A binder at this site has to cover greasy side chains without upsetting the charged ones beside them. The target, an antibiotic biosynthesis monooxygenase from Chloroflexota, offers leucine, isoleucine and proline on its helices and an adjoining loop, next to a strand bearing glutamate, lysine and aspartate. The binder is a nanobody, numbered sequentially along its chain, as is the target. Nothing here is measured in a lab: every structure is computed, and each outcome reflects a model's assessment of the interface.

Target sequence: MPAYGCYVKFTTQPGQRDALVEHLLSAAAFIEKAAGCELYIINTSPTEPESVWVTEVWRSQEEHDASLTIEGAQAAIKQVLPLLAGSPEKIDVLPVGGKGLSLA

Starting nanobody: QVQLVESGGSLVQPGGSLRLSCAASGRTFNLLAIGWFRQAPGKEREFVAAIESRDGRTNYADSAKGRFTLSRDNTKNTVYLQMNSLKPDDTAVYYCAALFIWGGRRNVKLPLYWGQGTQVTVSS

In the starting model, the binder's CDR1 loop places T28, L31 and L32 against target L81, while its CDR3 loop reaches across target L68, I77, K78, P88 and K90. Each step changes the best design so far and is compared with it.

## Step 1: position 112

What happens when CDR3 receives L to Y at position 112?

The variant is predicted to bind far worse. Binder L112 rests on target Q74 and K78, with a backbone hydrogen bond to K78, whereas the tyrosine version yields no reliable pose. The ring may be too bulky against this helix, so leucine stays.

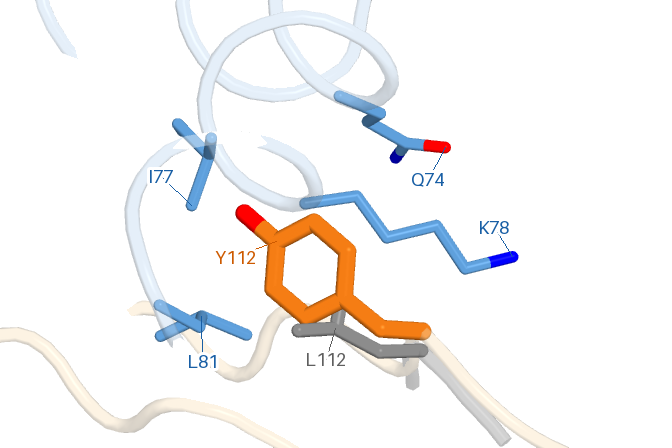
L to Y at position 112 near target Q74, I77, K78 and L81, with the old side chain gray, the new one orange and target residues blue. Only one of the repeated predictions is pictured each time, with dashes for its possible hydrogen bonds; the text follows the consensus of the predictions, so the two can differ.

## Step 2: position 103

How does G to R at position 103, in CDR3, affect the design?

It is predicted to bind better and becomes the best design so far. The glycine only grazes target K90, but the arginine residue forms a backbone hydrogen bond to it. Arginine may favor a loop shape that suits the target's strand.

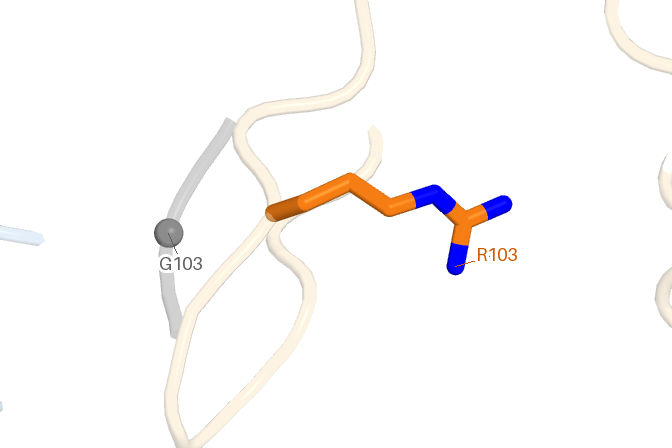
G to R at position 103, with the old binder laid onto the new pose and no target residue near enough to draw.

## Step 3: position 31

What follows from L to I at position 31, in CDR1?

A much weaker binder is expected. Binder L31 lies against target L81 and G86, and with isoleucine the model cannot place the nanobody confidently. Both side chains are equally large and greasy, which suggests that shape matters: isoleucine branches closer to the backbone. Leucine is kept.

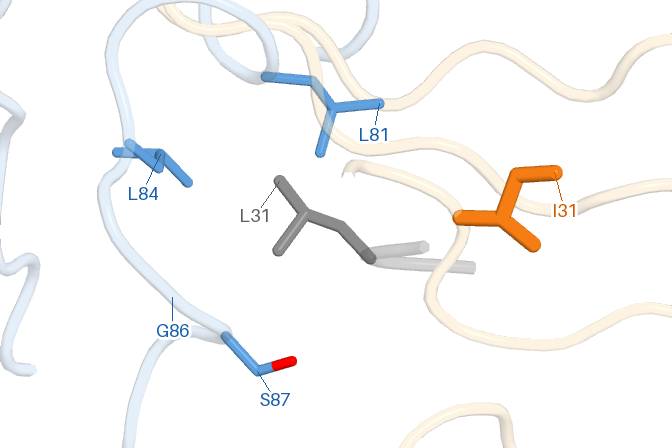
L to I at position 31, laid onto the earlier design's pose, near target L81, L84, G86 and S87.

## Step 4: position 113

What does Y to L at position 113, in CDR3, do?

This variant is predicted to bind worse and is set aside. Binder Y113 leans on target K78, while leucine makes no lasting contact. An aromatic ring probably gives lysine's long carbon chain a surface that the shorter leucine cannot supply.

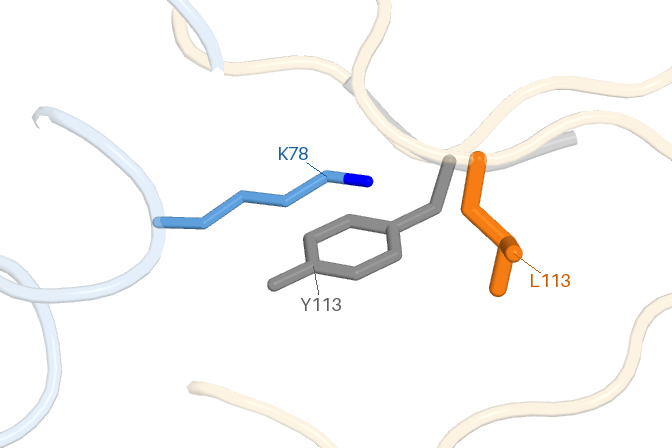
Y to L at position 113 beside target K78.

## Step 5: positions 54 and 108

How does the design fare with R to S at position 54, in CDR2, and V to I at position 108, in CDR3?

It is expected to be a stronger binder, and both changes carry forward. Binder R54 merely brushes target S87, and serine has no stable contact. V108 touches target D65 and L68, whereas I108 sits against L68 and K90. Binder R106 also reaches target Q61. Isoleucine's extra carbon may fill space usefully, but neither change is tested alone.

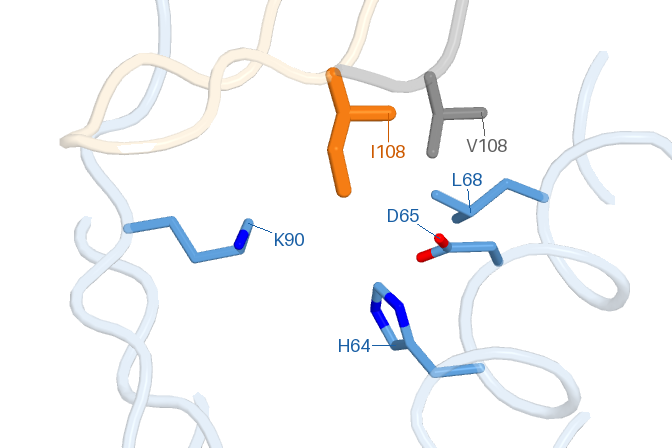
V to I at position 108 among target H64, D65, L68 and K90.

## Step 6: position 100

What is the effect of F to E at position 100, in CDR3?

The design is predicted to bind much worse, so phenylalanine remains. Binder F100 nestles among target I77, L81, L84 and P88; with glutamate, no dependable pose emerges. Burying a charge among these nonpolar groups would mean shedding water without gaining a partner, a likely reason for the loss.

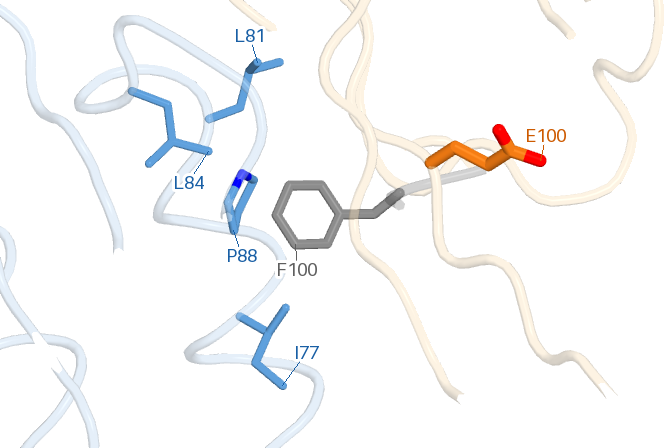
F to E at position 100 amid target I77, L81, L84 and P88.

## Step 7: positions 102 and 106

What comes of pairing W to L at position 102 with R to T at position 106, both in CDR3?

Predicted binding is about the same, and neither change is adopted. Leucine keeps the tryptophan's contacts with target P88 and K90 but gives up L68 and I77. Threonine loses the arginine's contact with target Q61 and salt bridge to D65, while also removing a positive charge near K90. Binder L31 leaves target G86. These contacts may be dispensable, or the effects may cancel.

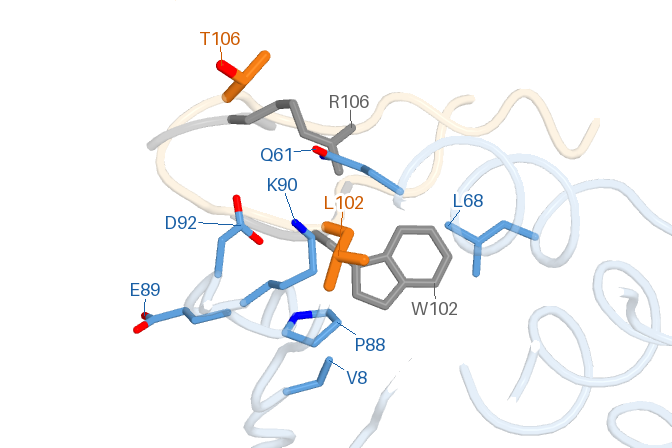
W to L at position 102 and R to T at position 106, with target V8, Q61, L68, P88, E89, K90 and D92.

## Step 8: position 104

Where does G to D at position 104, in CDR3, lead?

It gives what is expected to be a weaker binder, so glycine stays. Aspartate presses on target K90, which glycine hardly reaches, but brings its negative charge close to target D92. Binder W102 also loses K90. Repulsion, or the loss of glycine's flexibility, could outweigh the added contact.

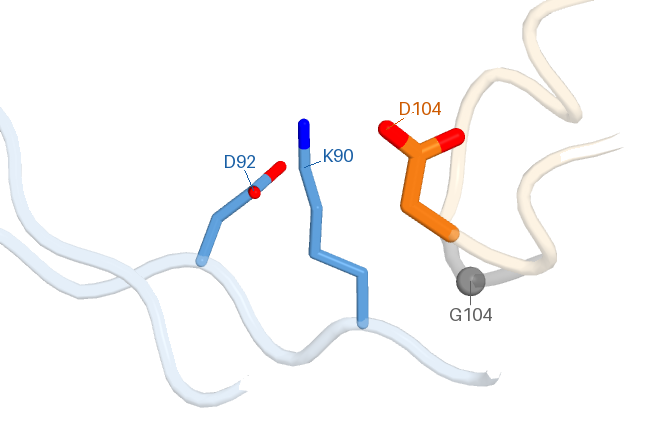
G to D at position 104 near target K90 and D92.

## Step 9: positions 108 and 113

What happens with I to L at position 108 and Y to L at position 113?

The pair is predicted to bind far worse and is dropped. Binder L108 meets target D65 instead of L68 and K90, and L113 scarcely reaches K78. Binder W102 loses target P88, and R106 loses Q61 and D65, although L31 gains a backbone hydrogen bond to S87. The change at 113 alone did less harm in an earlier design, hinting that leucine at 108 adds to the cost.

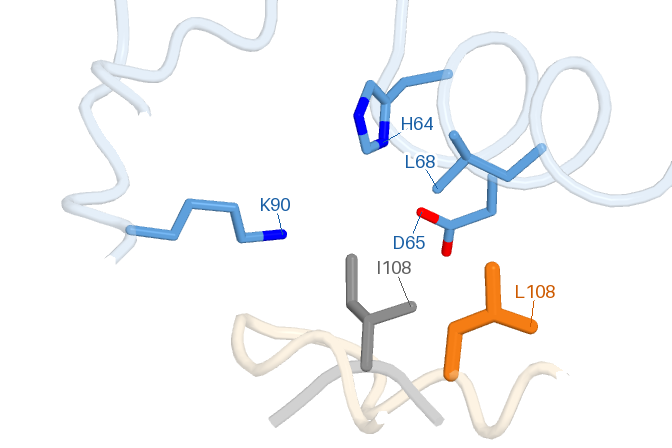
I to L at position 108 among target H64, D65, L68 and K90.

## Step 10: position 103

What does R to G at position 103 do in the present design?

The result is predicted to bind worse, and arginine is retained. Binder R103 lies on target S87 and pairs its backbone with those of P88 and K90, while glycine only skims K90. This agrees with step 2 and suggests that the pairing helps anchor the loop.

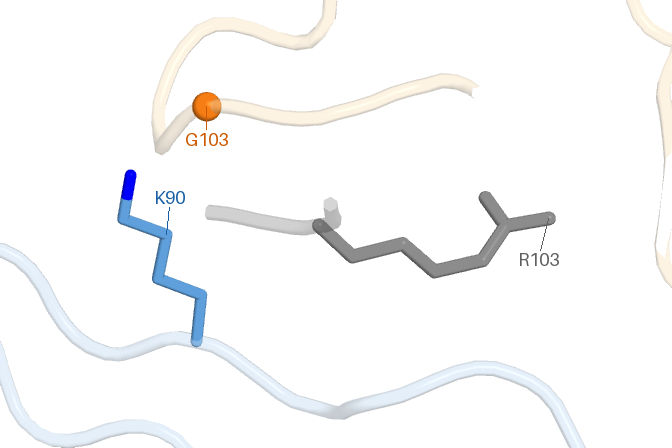
R to G at position 103 near target K90, with the old binder laid onto the new pose.

## Step 11: position 102

How does W to I at position 102 turn out?

A stronger binder is expected, making this the best design so far. Tryptophan touches target L68, I77, P88 and K90, while isoleucine keeps only K90. Binder R106 also loses target Q61 and its salt bridge to D65. Lost contacts do not explain a gain; possibly isoleucine, which favors extended backbones, supports the pairing next door at 103.

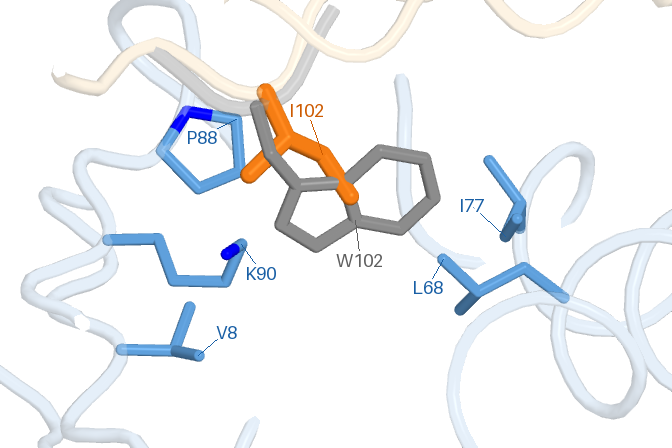
W to I at position 102, with target V8, L68, I77, P88 and K90.

## Step 12: positions 110 and 111

What results from L to F at position 110 and P to K at position 111, both in CDR3?

The variant is expected to be a far weaker binder and is discarded. Phenylalanine keeps the leucine's contact with target L68 and adds I77, but the nanobody docks differently: proline grazed target Q74, whereas lysine grazes S87. Added bulk or the loss of proline's rigidity could be responsible.

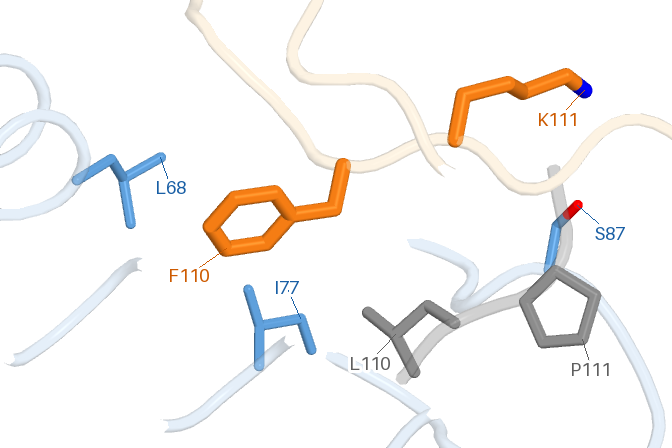
L to F at position 110 and P to K at position 111 near target L68, I77 and S87, with the old binder laid onto the new pose.

## Step 13: position 110

And what about L to I at position 110?

Predicted binding hardly moves, so leucine stays. Isoleucine holds on to target L68 and adds I77, and binder L31 gains target L84. Either aliphatic shape seems to serve here, and the extra contacts bring no evident benefit.

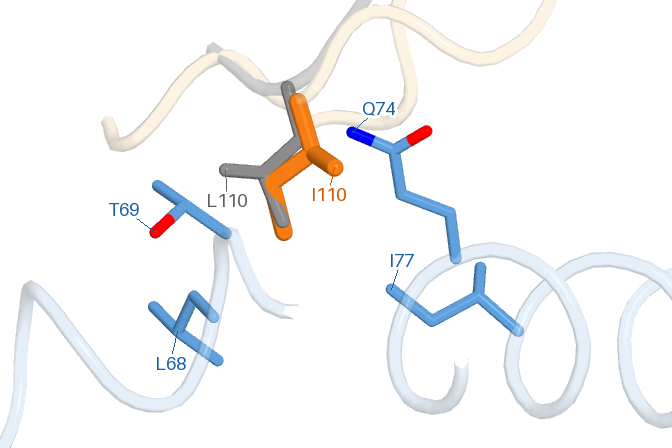
L to I at position 110 near target L68, T69, Q74 and I77.

## Step 14: position 53

What does S to W at position 53, in CDR2, bring?

The design is predicted to bind about as well as before, and serine is kept. Neither side chain touches the target consistently, so the large ring apparently has nothing to cover.

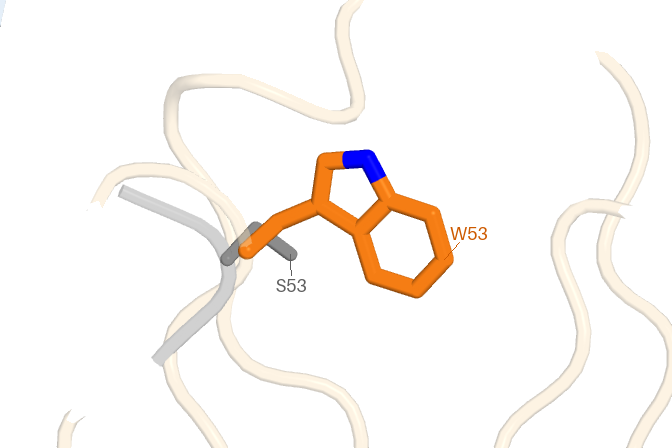
S to W at position 53, with no target residue near enough to draw.

## Step 15: position 52

How does E to D at position 52, in CDR2, compare?

Expected binding is essentially unchanged, and glutamate remains. Neither acid has a lasting partner on the target. Binder P111 picks up a backbone hydrogen bond to target Q74, without apparent benefit.

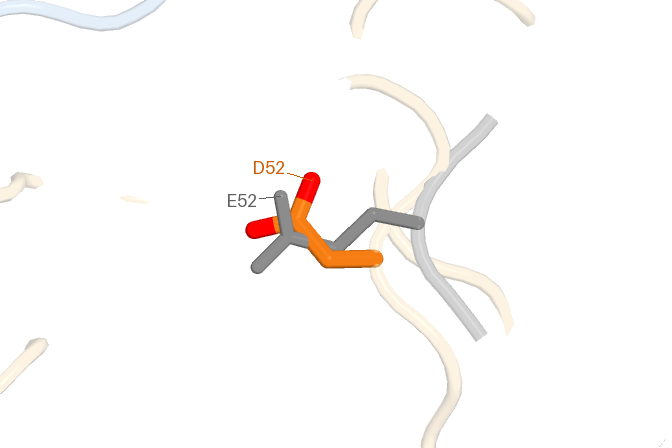
E to D at position 52, with no target residue within drawing range.

## Step 16: position 103

What follows from R to D at position 103?

This design is predicted to bind much worse, so arginine stays. Aspartate forms a salt bridge with target K90 but sits near D92, and the arginine's contacts with S87 and E89 disappear along with the backbone pairing. Binder F100 loses target L84, I108 loses L68, and I102 trades K90 for L68, while R106 regains Q61 and D65. The salt bridges seem a poor exchange for that pairing.

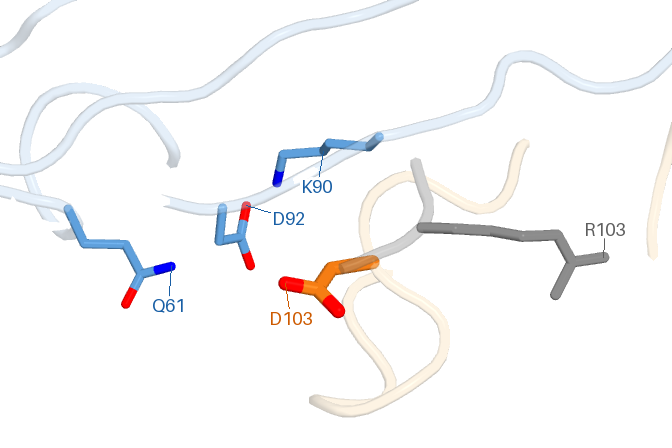
R to D at position 103 near target Q61, K90 and D92, with the old binder laid onto the new pose.

## Step 17: positions 31 and 111

What is the effect of L to N at position 31 with P to T at position 111?

A weaker binder is expected, and both changes are left out. Binder L31 lightly touches target L81 and the loop from L84 to S87, whereas asparagine has no regular contact. Threonine brushes target S87 where proline brushed Q74, in a different pose. Both variants lacking this proline dock differently, though each carries a second change.

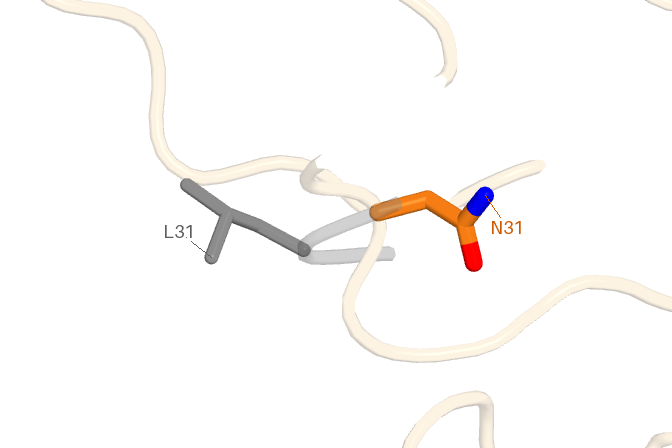
L to N at position 31, with the old binder laid onto the new pose and no target residue close enough to draw.

## The final design

The best design overall comes from step 11. It carries R to S at position 54, W to I at position 102, G to R at position 103 and V to I at position 108. It is predicted to bind far better than the start, with moderate confidence in the modelled interface.

Final nanobody: QVQLVESGGSLVQPGGSLRLSCAASGRTFNLLAIGWFRQAPGKEREFVAAIESSDGRTNYADSAKGRFTLSRDNTKNTVYLQMNSLKPDDTAVYYCAALFIIRGRRNIKLPLYWGQGTQVTVSS

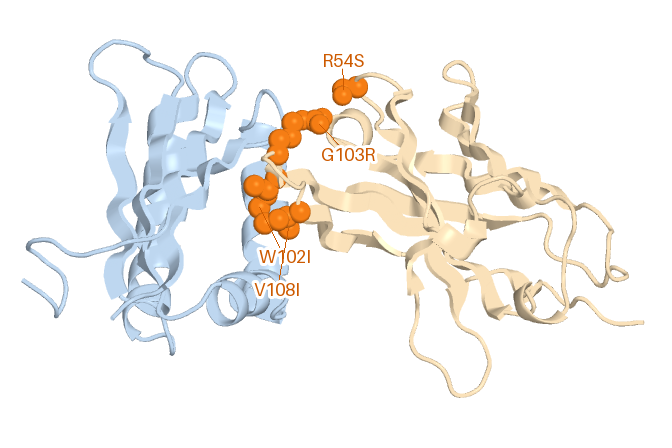
The whole final complex, with the target pale blue, the binder pale orange and side chains that differ from the start as orange spheres.

## What this target wants

The predictions favor nonpolar cover for the target's greasy patch: binder F100 among I77, L81, L84 and P88, with T28 and L32 also on L81 and leucine at 31 nearby. Against target K78, they prefer leucine at 112 and tyrosine at 113. Target L68 suits aliphatic side chains, isoleucine at 108 and either leucine or isoleucine at 110.

Along target S87 to K90, the favored arrangement is backbone hydrogen bonding from binder I101 and R103, with isoleucine preferred to tryptophan at 102. Binder positions 52 and 53 appear to matter little.

The predictions argue against a negative charge at binder position 100, aspartate at 103 or 104 near target D92, tyrosine at 112, isoleucine at 31 and, less certainly, replacing binder P111. Added contacts or salt bridges do not by themselves signal better predicted binding.